Q: What is the target?

A: It is a SnoaL-like domain from Candidatus Nitrosocosmicus franklandus. The binder is a 114-residue nanobody.

Q: Here is the target sequence: MARDYLSDNFSYVSPVNSFDNPESYLKYFERQYQIRGLTKLDFKKVFTEEKDVCILQEYDSQIMCFWIKVDDNEKINSIRAILDPRPFMQPK
And here is the starting nanobody: QVQLVETGGGLVQPGGSLRLSCTASGFRGIILETTWYRQAPGKQRELVAVIYYNSGKTNYTDSVRGRFTISRDNTKNMVYLQMNSLKPEDTAVYYCNVNFNDSWGQGTQVTVSS

A model of the two together, with the target as the first chain:
Amino acid sequence: MARDYLSDNFSYVSPVNSFDNPESYLKYFERQYQIRGLTKLDFKKVFTEEKDVCILQEYDSQIMCFWIKVDDNEKINSIRAILDPRPFMQPK
Amino acid sequence: QVQLVETGGGLVQPGGSLRLSCTASGFRGIILETTWYRQAPGKQRELVAVIYYNSGKTNYTDSVRGRFTISRDNTKNMVYLQMNSLKPEDTAVYYCNVNFNDSWGQGTQVTVSS
């Protein structure tokens, strides 16, 4: 189960959602699962330096960057998702 | 706080059609996608359809593909679910959601029966 990869003090931040615990983040991920497709992760690029991992991944015809930090116990303790918001700021 | 209002549900015969509407109010920020879910009695809430706001791409769960169409009117900030060829197994409360958030509206009841 993915829970074993997350620290107890794990947090997630994106332009649209934030979660301050692993359980809330995993529920959010599960809600997307049925529609996204069930294949293996398809990363565009992965960069690693010490305890930082950056993943570039396509989301909705844009590149989203995930900045992942790993703690001293080899668990993920934070993820920040970054994208360009301008295509989504259309007139309402 | 986001307020979601679903409308357009009702009682319809098998083979009939309904159009559901989703309005999000009190929302501050961007919307990346809107989804429709449904929950039948005794079942878990399930994803039905999604529309992605940048590309306009859509996707559907297999049981509704070809019969349901999700669409967006960005001039009115409205998202719709056009449901055609309705079957008794489509009977459920239907909910919309933005950004896969954990906040939910009251939903709108769809009942398909002869």
Where do they meet?

A: The site includes a target helix carrying Tyr28, Arg31, Gln32 and Ile35, the stretch around Tyr59 and Asp60, and the regions around Val16 and Phe88. Numbering is sequential along each chain, with no antibody scheme. All structures and binding effects here are model predictions, untested by experiment.

Q: The first candidate is I31M+N101Y. Binder Ile31, in CDR1, grazes target Phe88, and Asn101, in CDR3, hydrogen-bonds to target Asn17. What happens?

A: It is expected to be a much weaker binder than the start, with no reliable pose. Tyrosine may be too large for the Asn17 bond, but either replacement could be responsible.

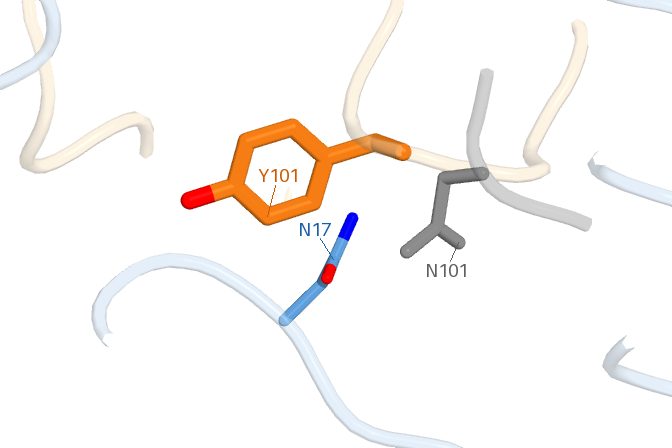
N101Y is shown near Asn17, with the old side chain gray, the new one orange and target residues blue. Throughout, dashed lines are the polar contacts of just the one model drawn; some don't hold up in repeat predictions, and the text doesn't count them.

Q: What about E33D? Glu33, in CDR1, hydrogen-bonds to target Tyr59.

A: A much weaker binder is expected, and its placement is uncertain. Aspartate keeps the charge but is one carbon shorter, so reach probably matters.

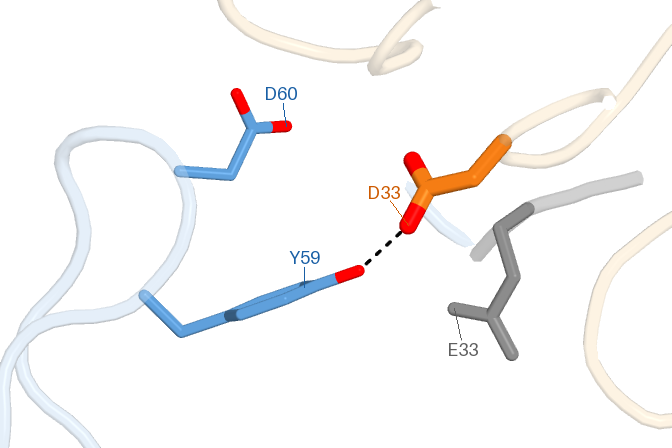
E33D is shown with target Tyr59 and Asp60.

Q: And I31G, at the residue that brushes target Phe88?

A: The prediction is a far weaker binder without a dependable pose. So light a contact does not explain that; perhaps glycine leaves CDR1 too flexible.

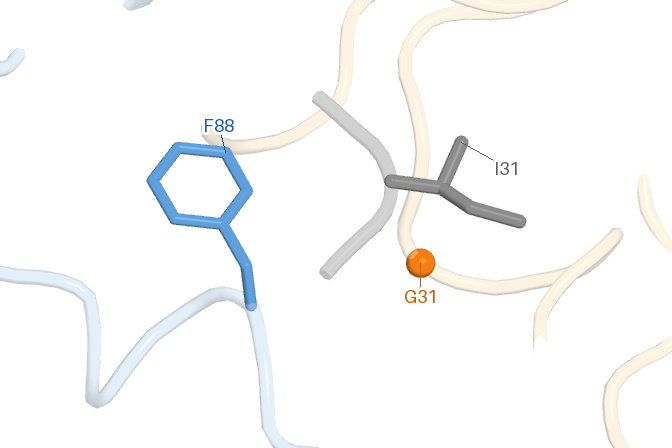
I31G is overlaid on the starting pose near target Phe88.

Q: I31K+N99Y changes Ile31 along with CDR3's Asn99, which rests against target Val16 and has a backbone hydrogen bond with Asn17. How does it fare?

A: It is expected to bind far more weakly, and no clear pose emerges. The added charge or the bulky ring could be at fault.

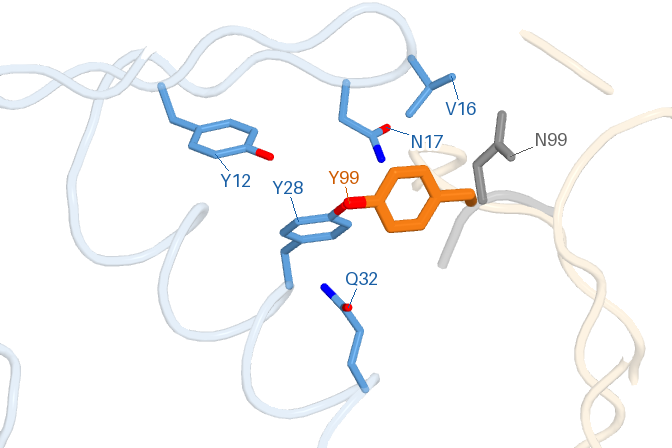
N99Y is overlaid on the starting pose among target Val16, Asn17, Tyr28 and Gln32.

Q: What of I30R+F100W? Ile30, in CDR1, touches target Val16, Pro85, Phe88 and Met89. Phe100, in CDR3, lies against target Tyr28, Arg31 and Gln32, with a backbone hydrogen bond to Arg31.

A: Expect a much weaker binder, with no trustworthy pose. Arginine brings charge to a greasy patch and tryptophan may crowd the helix, though their effects cannot be separated.

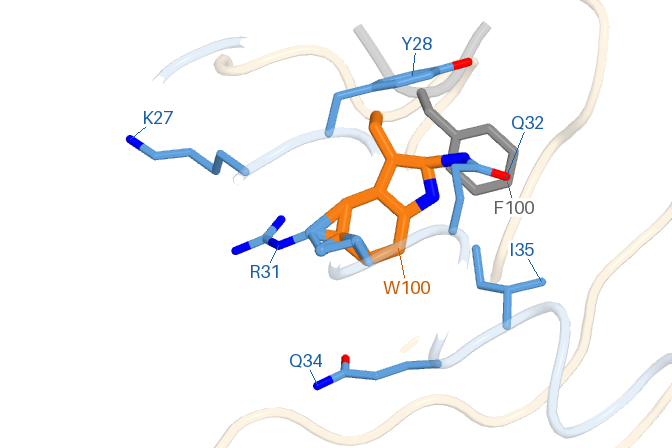
F100W is shown with target Tyr28, Arg31, Gln32 and Ile35.

Q: Suppose E33F puts a ring where Glu33 bonds to target Tyr59?

A: That is expected to be a far weaker binder, lacking a settled pose. Phenylalanine cannot make the hydrogen bond. Taken with aspartate, this suggests the position needs both polarity and length.

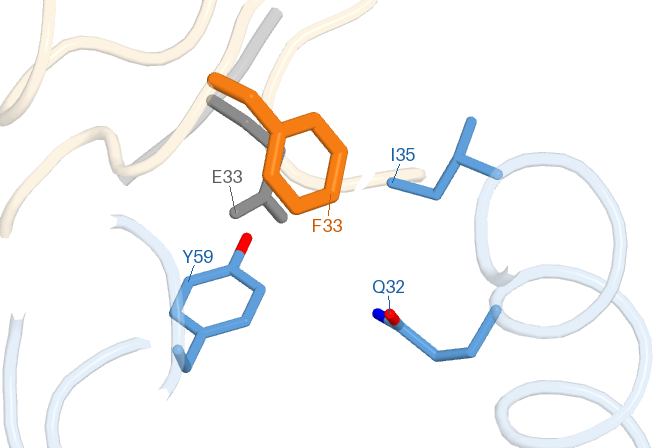
E33F is shown with target Gln32, Ile35 and Tyr59.

Q: Next is R28T+Y52F. Arg28, in CDR1, has no lasting target contact, while Tyr52, in CDR2, leans on target Tyr59 and Asp60. What is the result?

A: This candidate is expected to be a stronger binder and becomes the current lead. Phe52 keeps those contacts and adds target Ile35, while Thr28 makes no stable contact. Binder Asp102 gains a salt bridge with target Arg31, though binder Leu32 leaves Tyr59. Dropping the hydroxyl may suit the nonpolar Ile35, but neither replacement appears alone.

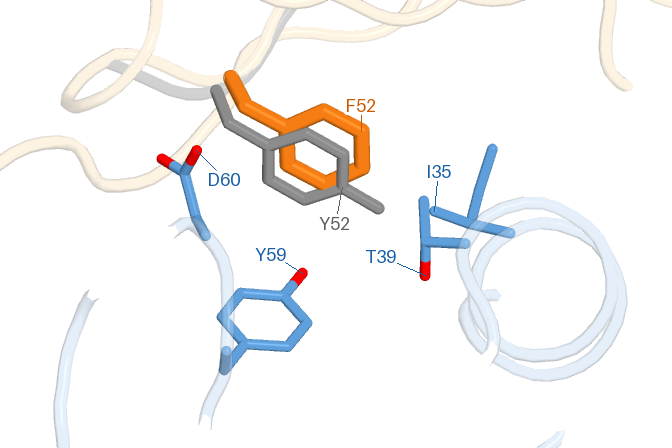
Y52F is shown with target Ile35, Thr39, Tyr59 and Asp60.

Q: How does I31Q+S55F do on that lead? Ile31 skims target Phe88, and Ser55, in CDR2, hydrogen-bonds to target Asp60 through backbone and side chain.

A: Predicted binding is much weaker, and the pose is unresolved. Losing serine's hydroxyl is a plausible cause, as is changing Ile31.

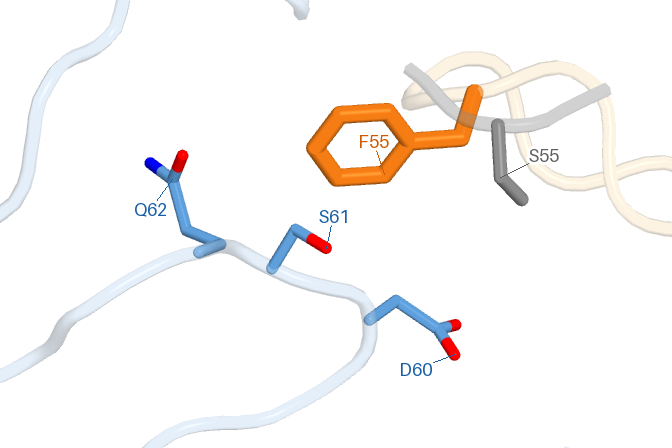
S55F is shown with target Asp60, Ser61 and Gln62.

Q: And F52E+N101H? Phe52 sits against target Ile35, Tyr59 and Asp60, while Asn101 now only brushes target Asn17 and Arg31.

A: A far weaker binder is expected, with no credible placement. Glutamate gives up the ring and would put negative charge near Asp60, although histidine may contribute too.

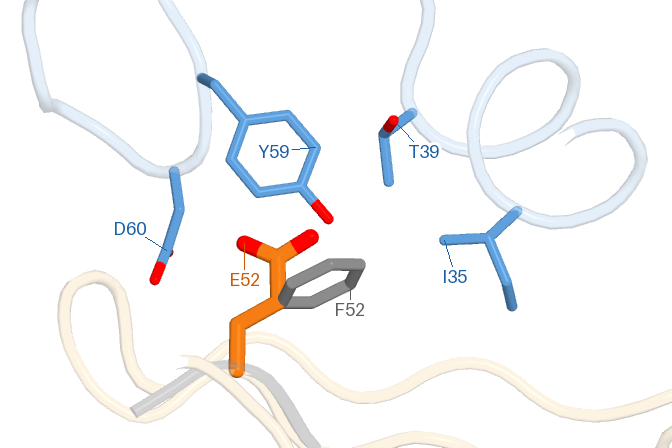
F52E is overlaid on the lead's pose among target Ile35, Thr39, Tyr59 and Asp60.

Q: What about I30L+S55N? Ile30 contacts target Val16, Pro85 and Phe88, and Ser55 bonds to Asp60.

A: It is expected to be a much weaker binder. The pose shifts: Leu30 trades Pro85 for Met89, and Asn55 scarcely reaches Asp60. Binder Glu33 switches from target Tyr59 to Gln32, and Phe52 leaves Tyr59 for Arg36. The new contacts apparently cannot make up for the lost ones.

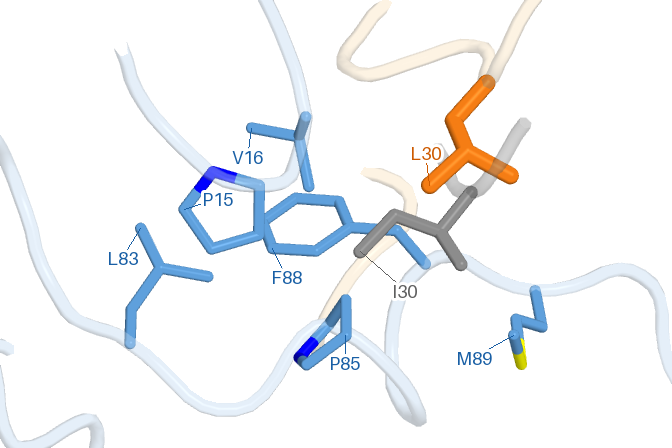
I30L is shown with target Val16, Pro85, Phe88 and Met89.

Q: E33D+F52Y shortens the side chain bonded to target Tyr59 and restores the hydroxyl on the ring touching Ile35, Tyr59 and Asp60. What follows?

A: The expectation is a far weaker binder with no firm pose. Aspartate is the likelier cause, since it has that effect alone, whereas the start accommodates Tyr52.

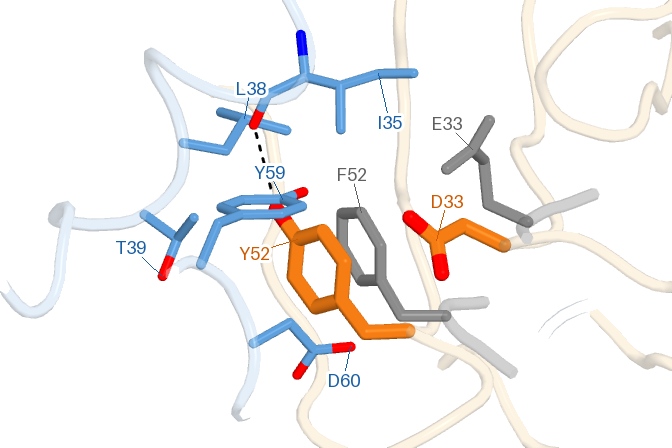
F52Y and E33D are shown with target Ile35, Tyr59 and Asp60.

Q: And F100A? Phe100 currently covers target Tyr28, Arg31, Gln32 and Ile35, with its backbone bond to Arg31.

A: Alanine is expected to give a stronger binder, and this becomes the current lead. It still touches Tyr28 and Gln32 and keeps the backbone bond. Binder Glu33 gains a hydrogen bond to target Gln32, binder Thr35 meets target Ile35, and framework Leu47 reaches target Leu38. Removing the ring probably lets these neighbours settle against the helix.

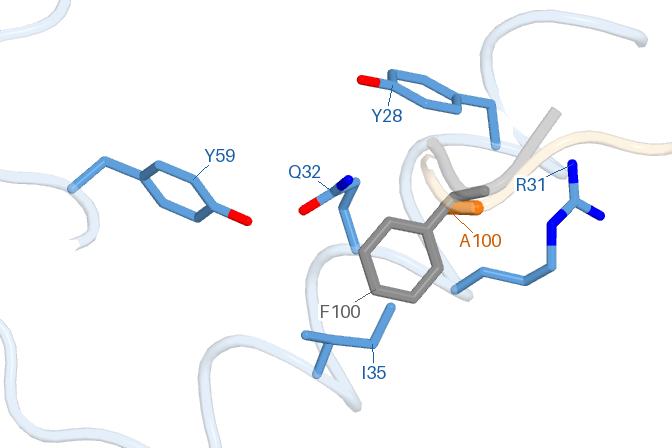
F100A is shown with target Tyr28, Arg31, Gln32 and Ile35.

Q: What does A100M do, where alanine touches target Tyr28 and Gln32?

A: It is expected to be a weaker binder. Methionine adds packing against target Arg31 and Ile35, but binder Glu33 loses its Gln32 bond and binder Val50 loses target Leu38. As with phenylalanine, bulk here seems to cost the neighbours their contacts.

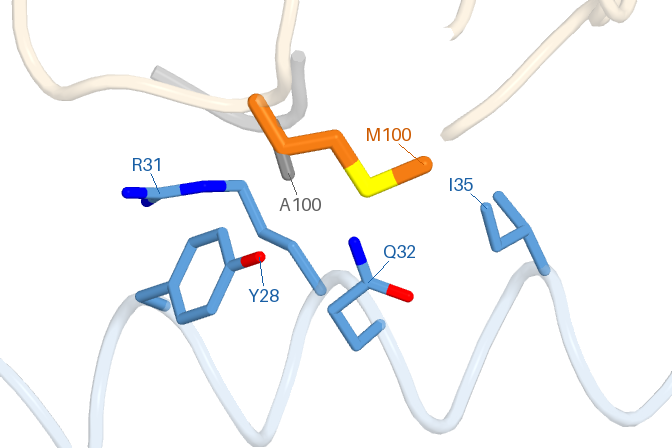
A100M is shown with target Tyr28, Arg31, Gln32 and Ile35.

Q: Consider N54E+N101L. Asn54, in CDR2, touches target Gln62 and Phe88 and bonds to Asp60 through backbone and side chain. Asn101 bonds to target Asn17.

A: Here a weaker binder is expected. Glu54 packs against Asp60, Pro87 and Phe88, but of its hydrogen bonds only the backbone one remains. Leu101 merely touches Asn17, and binder Asn99 loses its bond there. Packing seems a poor substitute for these polar links.

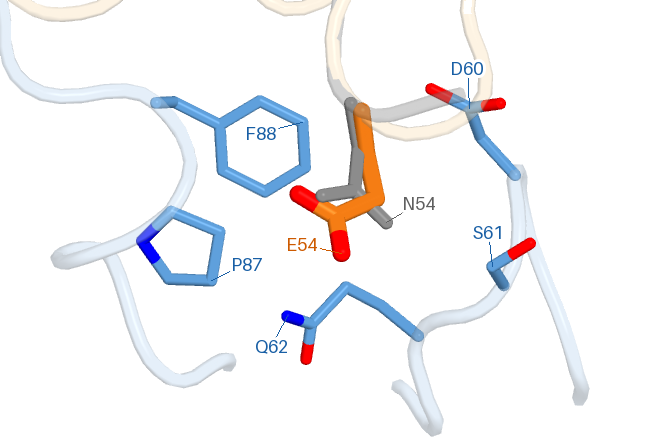
N54E is shown with target Asp60, Gln62, Pro87 and Phe88.

Q: And L32H+S55G? Leu32, in CDR1, nestles against target Val16, Leu83 and Phe88, while Ser55 bonds to Asp60.

A: This pair is expected to be a much weaker binder, with no convincing pose. Histidine brings polarity into a hydrophobic patch and glycine removes a hydroxyl; either could matter.

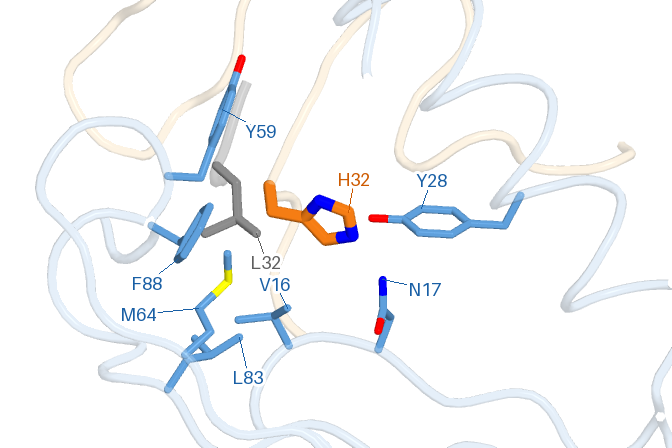
L32H is shown with target Val16, Tyr59, Leu83 and Phe88.

Q: How about G29F+S55T? Gly29, in CDR1, has no persistent target contact, and Ser55 bonds to target Asp60.

A: A stronger binder is expected, making this the current lead. Thr55 keeps the bonds and also packs against Asp60. Phe29 bonds backbone to backbone with target Gln90, as binder Ile31 does with Phe88. Binder Thr28 and Ile31 also engage Gln90, though Leu32 loses target Leu83. Replacing glycine may steady CDR1, but the credit cannot be divided.

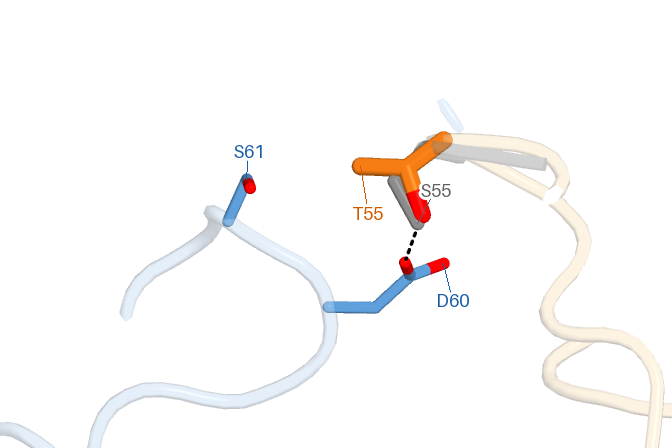
S55T is shown with target Asp60 and Ser61.

Q: What about F52L+A100I? Phe52 contacts target Ile35, Thr39, Tyr59 and Asp60. Ala100 touches Tyr28 and Gln32 and has a backbone bond to Arg31.

A: It is expected to bind much more weakly. Leu52 retains only Thr39 and Asp60. Ile100 touches Tyr28, Arg31 and Ile35, and the backbone bond passes to binder Asn101. Binder Glu33 loses Gln32 and Ile35. Both the missing ring and the added bulk may hurt.

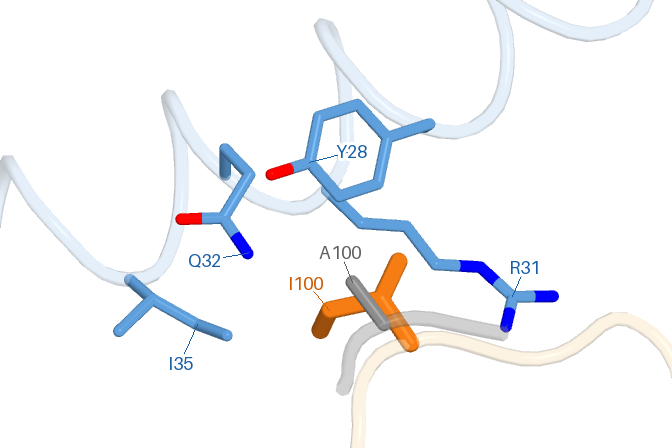
A100I is shown with target Tyr28, Arg31, Gln32 and Ile35.

Q: And N99L? Asn99 lies against target Val16, with a backbone bond to Asn17.

A: Leucine is expected to make a far weaker binder. It contacts target Tyr28, Gln32 and Ile35 instead, while binder Thr28 and Phe29 lose their Gln90 bonds and Ile30 leaves Pro85. The greasy side chain may be drawn toward the helix, unsettling CDR1.

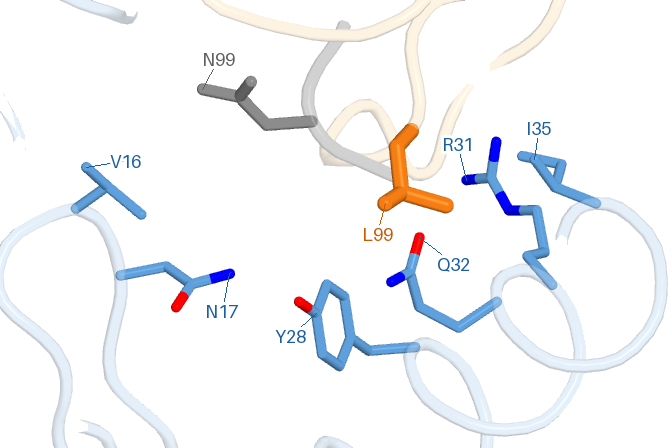
N99L is shown with target Val16, Asn17, Tyr28, Gln32 and Ile35.

Q: Which design is best overall?

A: The lead carrying R28T+G29F+Y52F+S55T+F100A has a confidently modelled interface and is expected to be a much stronger binder than the start.
Its sequence is: QVQLVETGGGLVQPGGSLRLSCTASGFTFIILETTWYRQAPGKQRELVAVIFYNTGKTNYTDSVRGRFTISRDNTKNMVYLQMNSLKPEDTAVYYCNVNANDSWGQGTQVTVSS

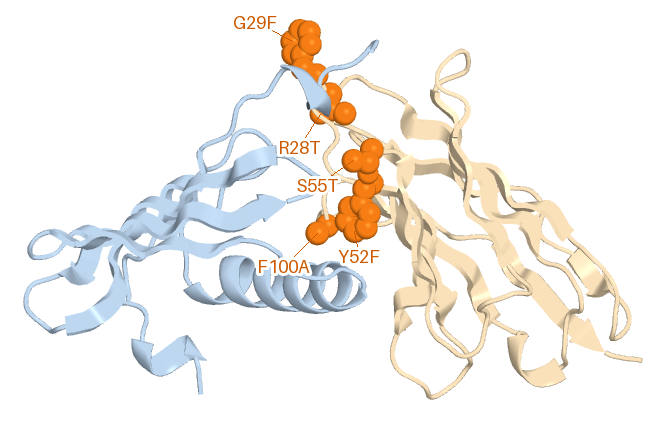
The final complex shows the target in pale blue, the binder in pale orange and the changed side chains as orange spheres.

Q: What does this target want from a binder?

A: In CDR1, the predictions favor hydrophobic Ile30 and Leu32 against target Val16, Pro85 and Phe88, with backbone bonds to Phe88 and Gln90. They favor keeping Ile31, and a glutamate at 33 long enough to reach target Tyr59 and Gln32.

In CDR2, they favor phenylalanine at 52 between target Ile35 and Tyr59, with Asn54 and a small hydroxyl side chain at 55 bonding to Asp60. In CDR3, they favor Asn99 and Asn101 at target Asn17, alanine at 100 against the helix, and Asp102 paired with Arg31.

The clearest things to avoid are glycine at 31, a shorter or nonpolar residue at 33, leucine at 99 and bulk at 100. The preferences at 30, 32, 52, 54, 55 and 101 are less certain because they rest on paired replacements.